# Side-chain changes in an antibody Fv designed against YdgT

The target was the transcription modulator YdgT from Salmonella paratyphi A.

Target sequence: MTVQDYLLKFRKISSLESLEKLFDHLNYTLTDDMDIVNMYRAADHRRAELVSGGRLFDVGQVPQSVWRYVQ

Starting Fv, numbered sequentially along each chain: VH: QVQLVQSGAEVKKPGASVKVSCKAFGYRVNVDSIHWVRQAPGQGLEWVGWIILLLGTTNYAQKFQGRVTMTRDTSISTAYMELSRLRSDDTAVYYCARQRITFEYLDIWGQGTMVTVSS VL: DIQMTQSPSSVSASVGDRVTIACRASESISDDLNWYQQRPGKAPQLLIYAASNLQSGVPSRFSGSGSGTDFTLTINSLQPEDFATYYCQQSRSSSWTFGGGTKLEIK

The predicted pose of the binder on its target:
Amino acid sequence: MTVQDYLLKFRKISSLESLEKLFDHLNYTLTDDMDIVNMYRAADHRRAELVSGGRLFDVGQVPQSVWRYVQ
Amino acid sequence: QVQLVQSGAEVKKPGASVKVSCKAFGYRVNVDSIHWVRQAPGQGLEWVGWIILLLGTTNYAQKFQGRVTMTRDTSISTAYMELSRLRSDDTAVYYCARQRITFEYLDIWGQGTMVTVSS
Amino acid sequence: DIQMTQSPSSVSASVGDRVTIACRASESISDDLNWYQQRPGKAPQLLIYAASNLQSGVPSRFSGSGSGTDFTLTINSLQPEDFATYYCQQSRSSSWTFGGGTKLEIK
Repeated sequence: MTVQDYLLKFRKISSLESLEKLFDHLNYTLTDDMDIVNMYRAADHRRAELVSGGRLFDVGQVPQSVWRYVQ
Repeated sequence: QVQLVQSGAEVKKPGASVKVSCKAFGYRVNVDSIHWVRQAPGQGLEWVGWIILLLGTTNYAQKFQGRVTMTRDTSISTAYMELSRLRSDDTAVYYCARQRITFEYLDIWGQGTMVTVSS
Repeated sequence: DIQMTQSPSSVSASVGDRVTIACRASESISDDLNWYQQRPGKAPQLLIYAASNLQSGVPSRFSGSGSGTDFTLTINSLQPEDFATYYCQQSRSSSWTFGGGTKLEIK
């Protein structure tokens, strides 16, 4: 699955708490290295969206100023 | 949150090798890069290289190519840096630091490991 | 390797002063420049990333500017806890490099 595919999964979630639960589940269950990398990138992207009041950004278009708020 | 904890101080003789460990606490570190940065007493920061824990791929500063080896054990989220053929000017504090996969900077640093090389 | 040159190597200033620290890259690095603060006896800490973005928890008295080859870190109202050494670092090339550092002493 691609970064975009995982991002669409994460976009069904509207809170950081619920996002982290899905992230933990996927991290526990995924075994393919590239799926894991893509999932991690998508999770960070969705964290950035959620800390920006739910604003959606295209993959690769998260503003640099947003990353300071991603834990 | 993510925390990096390094192995204890080392005293070595010239010509020996040293292996410093850096254990990551935090689930996200597996895909991140762990960088090694050293600081000789009273001197500035010097980049040594990085390793990606998940992939095991490495990148070394030219100055250390041929003397440094970075490895990892993903089962315990630990990175290692081994420096061989030690000389007195390798005396330094060695830091590990995390580069999160989405960032281009070092946001979490270990406490440092003092390595003393003396006759 | 891209060489990073910091100036001055040290500066003394009083609480409340405005301090500027310069960093120059040997070739263009766009905005791929980070600033770190290292207090005595402590590990470095990220202060500013991508030339001008303050990391979470960094006081607003810190600011970064510049692009290309010339960069500046500014502290607008120096506080006692700002006594530290400051390093710039480029992430443009695959081989990262640090500036030589600027030691800030508070009178």

None of these antibodies was made or assayed; all structures and binding effects are predictions.

Mutant 1. The heavy-chain changes were Arg28→Trp, Ile101→Tyr and Thr102→Tyr. Arg28 in CDR-H1 had no stable contact, whereas in CDR-H3 Ile101 lay against target Arg41 and Thr102 hydrogen-bonded to target Asp44. Predicted binding was sharply down, and the starting Fv remained the parent sequence. No reliable complex emerged. Two adjacent tyrosines may have crowded the target helix, although no change was examined alone.

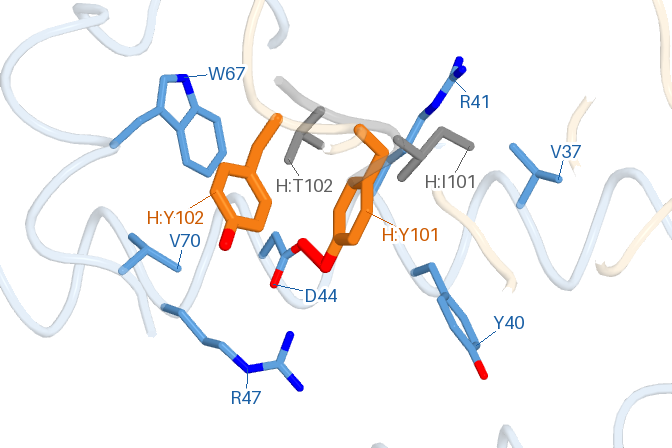
Heavy-chain Ile101→Tyr and Thr102→Tyr, with old side chains gray, new ones orange, and target residues including Arg41, Asp44 and Trp67 blue. The close-ups each come from a single predicted structure, whose polar contacts are dashed; the text counts only contacts that most of the models share.

Mutant 2. Heavy-chain Ser33→Tyr, Thr102→Ser and Tyr105→Trp were combined. Ser33 had no consistent partner, Thr102 bonded to target Asp44, and Tyr105 grazed target Trp67. Predicted affinity increased, and this mutant became the parent sequence. Ser102 kept the hydrogen bond, both it and Trp105 packed against target Trp67, and Tyr33 formed no lasting contact. The larger indole ring may have improved packing, but the individual contributions were not separated.

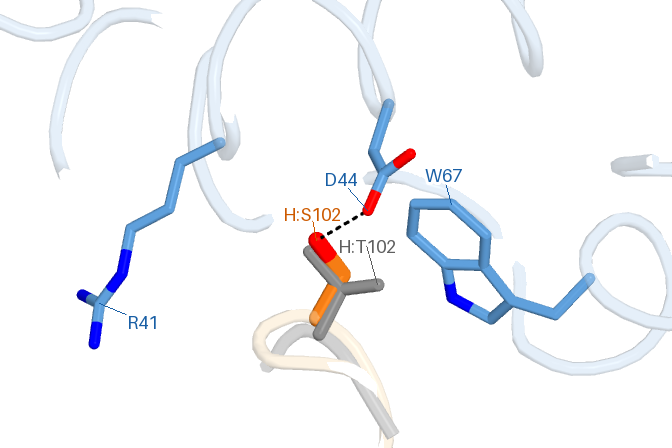
Heavy-chain Thr102→Ser with target Arg41, Asp44 and Trp67.

Mutant 3. Heavy-chain Leu54→Ala shortened a CDR-H2 side chain that rested on target Asp33 and Ile36. Computed affinity stayed about level, and the change was not kept. Ala54 lost these contacts and heavy-chain Ser102 left target Trp67, while heavy-chain Tyr27 gained hydrogen bonds to target Asp24 and the Glu20 backbone. Gains may have offset losses.

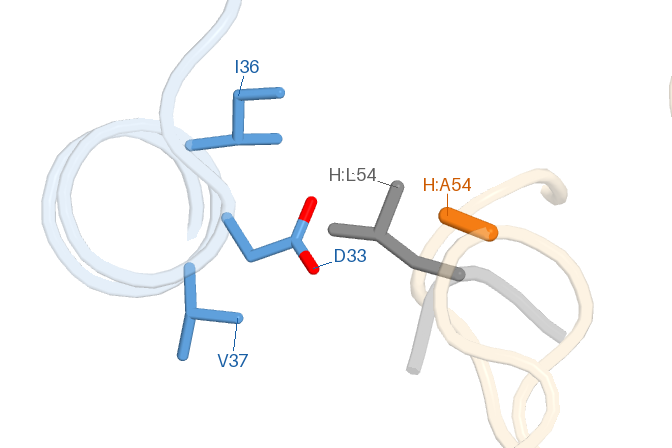
Heavy-chain Leu54→Ala with target Asp33, Ile36 and Val37.

Mutant 4. Heavy-chain Arg28→Gln removed the charge from a residue that only brushed target Asn27. The mutant was expected to roughly equal the parent sequence in binding and was not adopted. Glutamine made the same glancing contact, suggesting that a long, neutral polar side chain could substitute here.

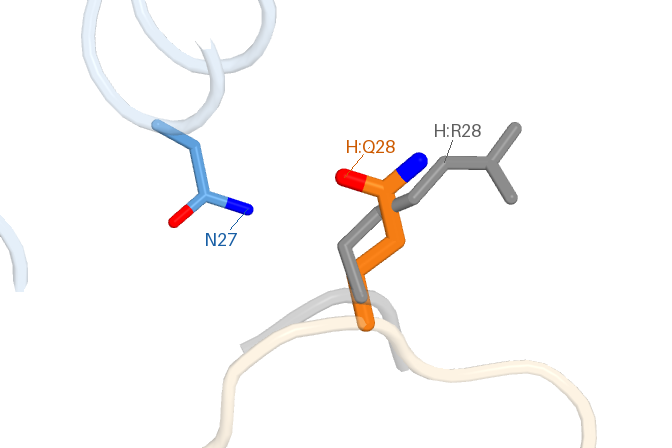
Heavy-chain Arg28→Gln with target Asn27.

Mutant 5. Heavy-chain Arg28→Ser placed a much shorter residue at that position beside target Asn27. The modelled interface was plausibly less stable, so arginine stayed. Ser28 skimmed target Phe23 and Tyr40, and heavy-chain Tyr27 gained packing with target Asp24. Since glutamine was tolerated, length may have mattered more than charge, though such faint contacts explained little.

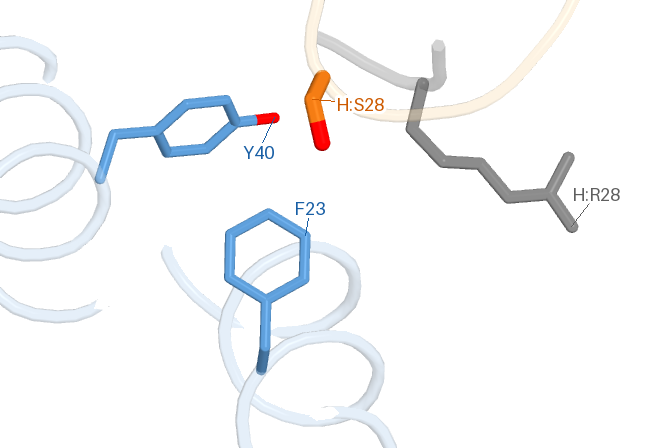
Heavy-chain Arg28→Ser with target Phe23 and Tyr40, the old binder superimposed on the new pose.

Mutant 6. Heavy-chain Arg100→Asn replaced a CDR-H3 residue that formed a salt bridge with target Asp44 while lying near the like-charged target Arg47. Predicted binding was down, and the change was discarded. Asn100 scarcely reached target Asp44 and Gln71, and light-chain packing on target Gln64, Trp67 and Arg68 diminished. New CDR-H1 contacts, including a salt bridge to target Asp24, apparently did not compensate for losing the pairing with Asp44.

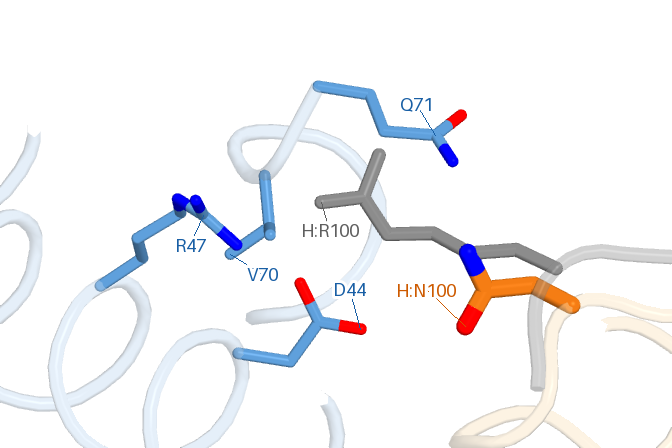
Heavy-chain Arg100→Asn with target Asp44, Arg47, Val70 and Gln71.

Mutant 7. Heavy-chain Val31→Ala and Arg100→Ser accompanied light-chain Tyr49→Glu. Val31 had touched target Val37 and Tyr40, and Arg100 had paired with target Asp44. The framework residue Tyr49 had covered target Gln64, Trp67 and Arg68, hydrogen-bonding to the backbone there. Predicted affinity decreased greatly, and the parent sequence stood. The complex could not be placed with confidence, perhaps because three separate contact regions were disturbed at once.

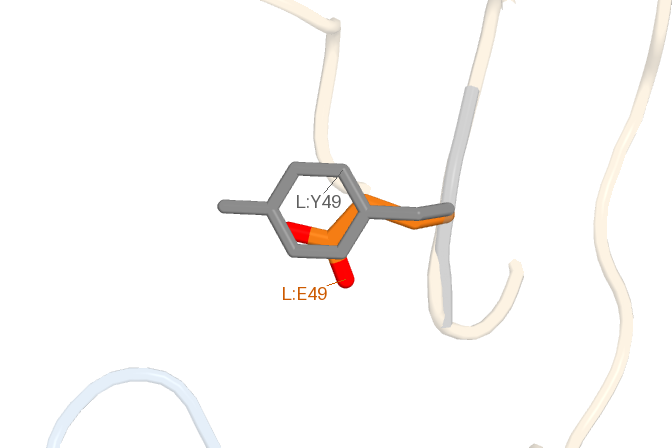
Light-chain Tyr49→Glu, the old binder superimposed on the new pose, with no target residue close enough to draw.

Mutant 8. Heavy-chain Glu104→Arg reversed the charge of a CDR-H3 residue with no persistent target contact. Computed affinity rose, and the change entered the parent sequence. Arg104 also lacked a partner, so direct contacts did not explain the gain. A more positive loop may have suited the nearby target Asp44 through longer-range electrostatics.

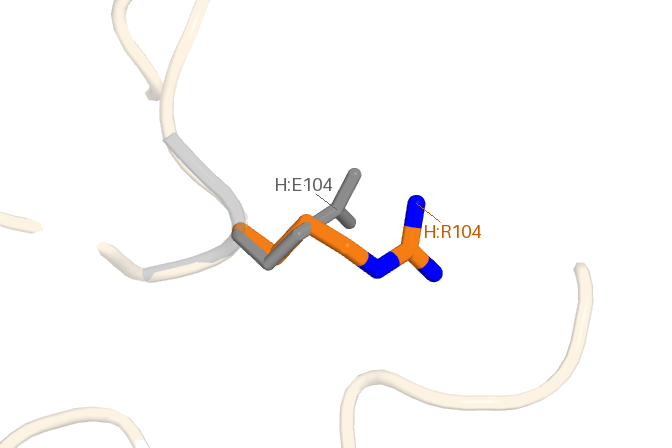
Heavy-chain Glu104→Arg, with no target residue close enough to draw.

Mutant 9. Heavy-chain Leu54→Ala, now alongside Arg104, again trimmed the side chain lying on target Asp33 and Ile36. The mutant was expected to bind about as well as the parent sequence, which was retained. The local packing disappeared, and heavy-chain Tyr27 again bonded to target Asp24 and the Glu20 backbone. The leucine contacts thus appeared replaceable.

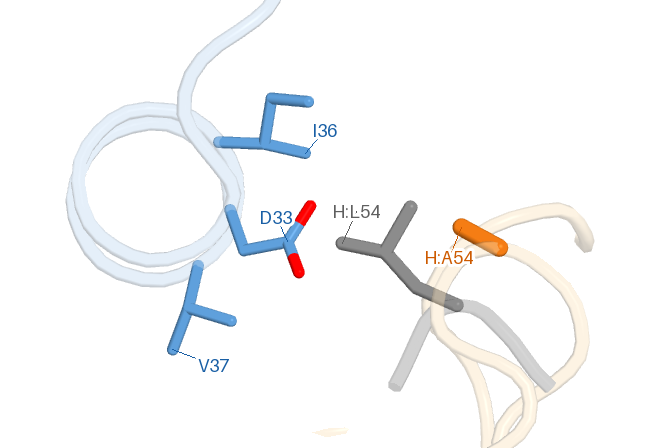
Heavy-chain Leu54→Ala beside target Asp33, Ile36 and Val37.

Mutant 10. Light-chain Asn53→Phe put an aromatic ring at a CDR-L2 position that contacted target Gln64. The predicted interface was plausibly less stable, and asparagine was kept. Phe53 lay instead against target Ser65 and Arg68, and light-chain Tyr49 lost its packing and hydrogen bond with target Gln64. The ring may have displaced this edge of the interface, outweighing new heavy-chain contacts.

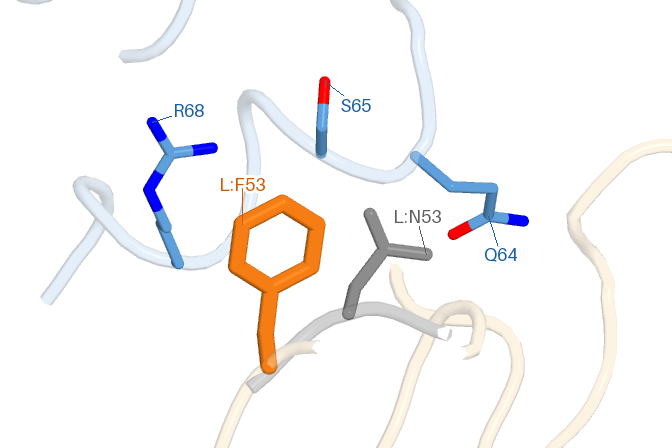
Light-chain Asn53→Phe with target Gln64, Ser65 and Arg68.

Mutant 11. Heavy-chain Thr57→Glu and Trp105→Glu were combined with light-chain Ser30→Asp. Of the old residues, only Trp105 had a regular partner, target Trp67. Predicted binding was far down, and none was carried forward. None of the new carboxylates engaged the target, the Fv shifted, and heavy-chain Arg100 lost its salt bridge to target Asp44. Lost aromatic packing, added negative charge or both could have been responsible.

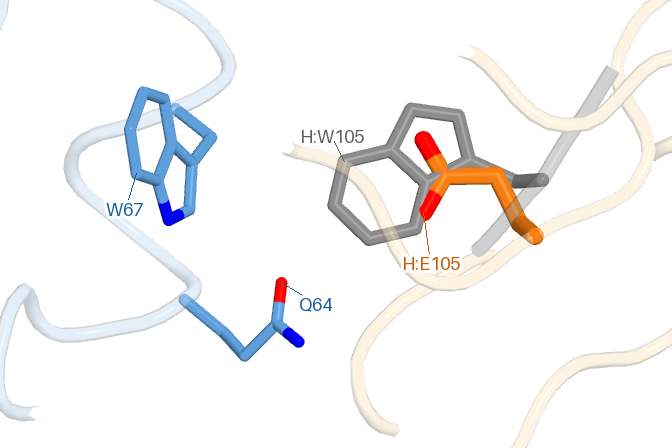
Heavy-chain Trp105→Glu with target Gln64 and Trp67.

Mutant 12. Heavy-chain Tyr27→Met replaced a CDR-H1 residue that hydrogen-bonded to target Glu20 and Arg47 and leaned on Phe23. Predicted affinity approximately matched that of the parent sequence, which stayed unchanged. Met27 made no sustained contact, but heavy-chain Arg28 and Val31 gained packing with target Tyr40 and Ile36, respectively. The loop seemed able to trade one set of contacts for another.

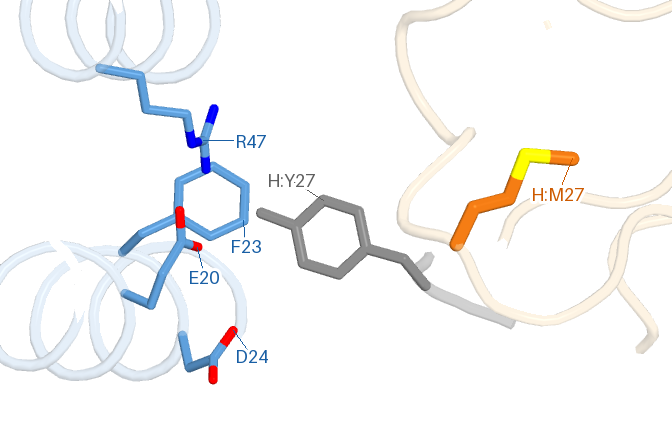
Heavy-chain Tyr27→Met with target Glu20, Phe23, Asp24 and Arg47.

Mutant 13. Heavy-chain Tyr27→Asn and Leu54→Ile accompanied light-chain Asp31→Tyr. Tyr27 had engaged target Glu20, Phe23 and Arg47, Leu54 had contacted target Asp33 and Ile36, and Asp31 had grazed target Gln64. Computed affinity fell, and the mutant was set aside. Asn27 disengaged, Ile54 preserved the leucine contacts, and Tyr31 packed against target Gln64. Heavy-chain Arg100 lost its bond to the target Gln71 backbone and Ser102 left target Trp67, suggesting a looser CDR-H3 fit that no single change could be blamed for.

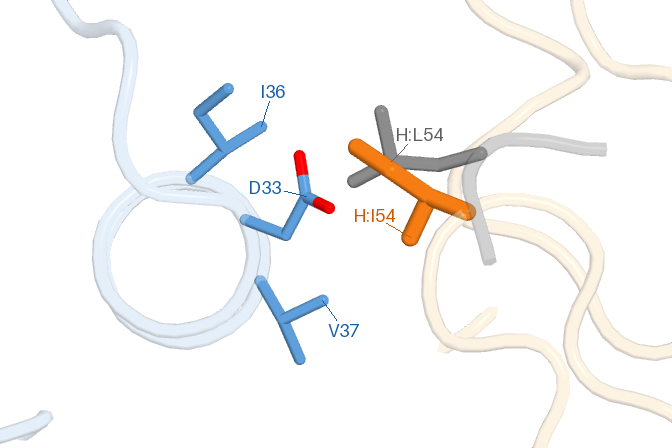
Heavy-chain Leu54→Ile with target Asp33, Ile36 and Val37.

Mutant 14. Light-chain Ser56→Asp added negative charge at a CDR-L2 position in marginal contact with target Arg68. The mutant was expected to fall short of the parent sequence in binding and was dropped. Asp56 found no partner, and hydrogen bonds from light-chain Tyr49 and heavy-chain Arg100 to the target backbone at Gln64 and Gln71 were lost. The unpaired charge may have unsettled the fit.

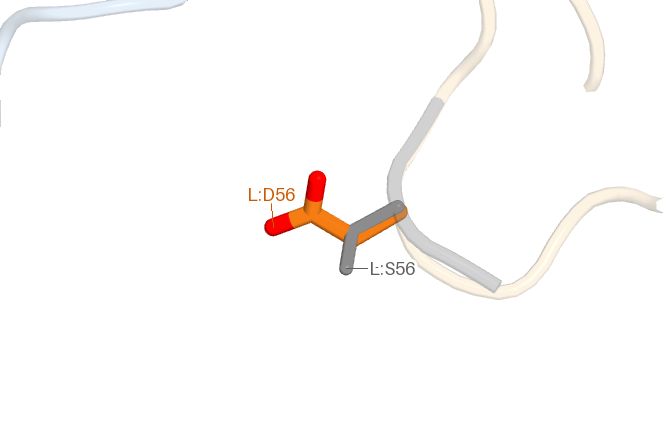
Light-chain Ser56→Asp, the old binder superimposed on the new pose, with no target residue close enough to draw.

Mutant 15. Heavy-chain Arg28→Gly was combined with the heavy-chain reversions Ser102→Thr and Trp105→Tyr. Arg28 had brushed target Asn27 and Tyr40, Ser102 had contacted target Asp44 and Trp67, and Trp105 had also rested on Trp67. The modelled interface was plausibly much less stable, and the parent sequence was retained. In a shifted pose, Thr102 kept the serine contacts, Gly28 hardly met target Tyr40, and Tyr105 lost target Trp67. That loss and the flexibility of glycine were both possible causes.

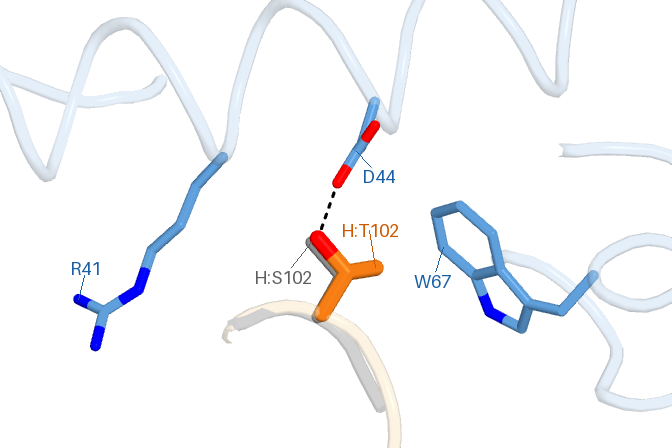
Heavy-chain Ser102→Thr with target Arg41, Asp44 and Trp67.

Mutant 16. Light-chain Tyr49→Thr removed the ring that spanned target Gln64, Trp67 and Arg68. Predicted binding was essentially flat, and tyrosine stayed. Thr49 held no contact, but the Fv repositioned, with heavy-chain Arg28, Tyr33 and Leu54 gaining contacts to target Tyr40, Arg41 and Val37, respectively. The heavy chain may have compensated for what the light chain gave up.

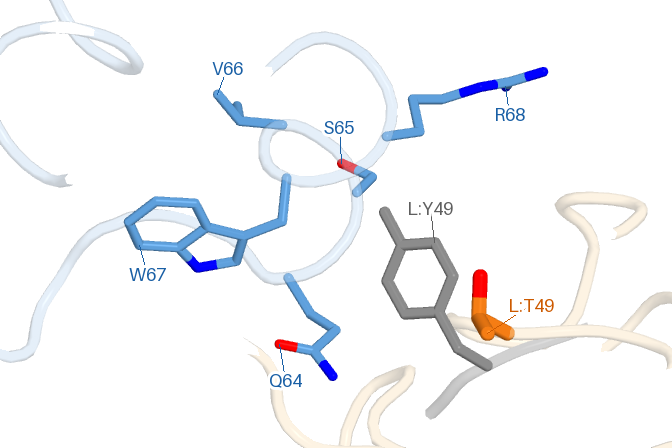
Light-chain Tyr49→Thr with target residues Gln64 through Arg68.

Mutant 17. Heavy-chain Arg28→Asn and Leu54→Ala accompanied light-chain Asn53→Tyr. Arg28 had skimmed target Asn27 and Tyr40, Leu54 had lain on target Asp33 and Ile36, and Asn53 had touched target Gln64. Predicted affinity decreased greatly, and the changes were rejected. Asn28 and Ala54 made little or no contact, Tyr53 moved onto target Ser65 and Arg68, and light-chain Tyr49 lost its bond to target Gln64. The resemblance to mutant 10 suggested a role for the ring, although the shortened residues could also have contributed.

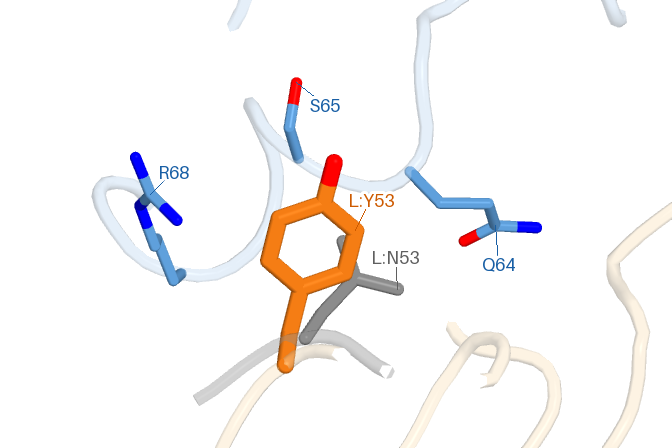
Light-chain Asn53→Tyr with target Gln64, Ser65 and Arg68.

Mutant 18. Light-chain Leu54→Asp altered a CDR-L2 residue whose backbone hydrogen-bonded to target Arg68. Computed affinity rose, and the mutant became the parent sequence. Asp54 kept that bond and added no contact. A carboxylate near the positive arginine may have been electrostatically favorable, although no salt bridge appeared.

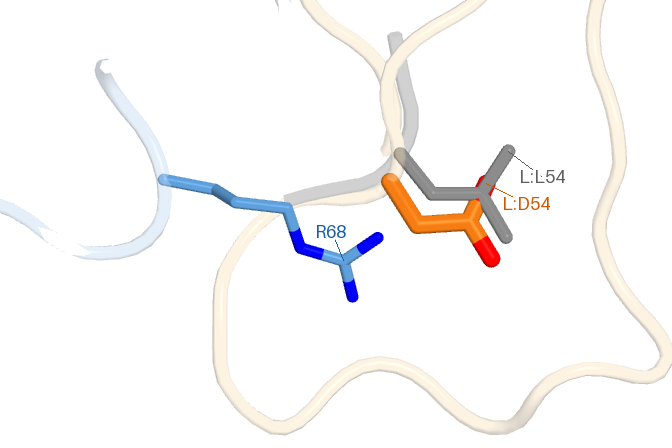
Light-chain Leu54→Asp with target Arg68.

The best design was mutant 18, which carried heavy-chain Ser33→Tyr, Thr102→Ser, Glu104→Arg and Tyr105→Trp with light-chain Leu54→Asp. It was predicted to bind far better than the starting Fv, and its interface was modelled with moderate confidence.

Final sequence: VH: QVQLVQSGAEVKKPGASVKVSCKAFGYRVNVDYIHWVRQAPGQGLEWVGWIILLLGTTNYAQKFQGRVTMTRDTSISTAYMELSRLRSDDTAVYYCARQRISFRWLDIWGQGTMVTVSS VL: DIQMTQSPSSVSASVGDRVTIACRASESISDDLNWYQQRPGKAPQLLIYAASNDQSGVPSRFSGSGSGTDFTLTINSLQPEDFATYYCQQSRSSSWTFGGGTKLEIK

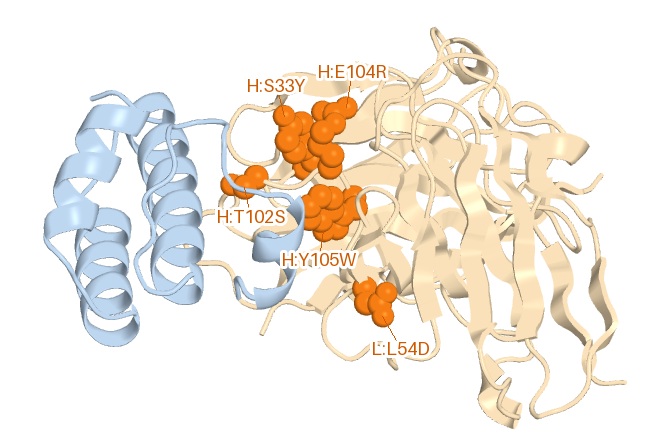
The final complex, with the target pale blue, the binder pale orange and side chains that differ from the start as orange spheres.

Overall, the predictions favored a CDR-H3 built around target Asp44 and Trp67. On the heavy chain, this meant arginine at 100 for the salt bridge, a small hydroxyl residue at 102 for the hydrogen bond, Ile101 against target Arg41, and the aromatic Phe103 and Trp105 against target Trp67. Heavy-chain Val31 added nonpolar packing on target Tyr40. Two changes helped without adding contacts, possibly through charge: arginine at heavy-chain 104 and aspartate at light-chain 54. A long polar residue was preferred at heavy-chain 28, and the compact asparagine at light-chain 53, beside target Gln64.

Heavy-chain Tyr27 and Leu54 and light-chain Tyr49 each tolerated a substitution that erased their contacts, so a visible contact was not necessarily a required one. The predictions disfavored shortening heavy-chain Arg100, serine at heavy-chain 28, an aromatic ring at light-chain 53 and aspartate at light-chain 56. On the weaker evidence of combined changes, they also argued against bulky rings at heavy-chain 101 and 102 and against replacing heavy-chain Trp105.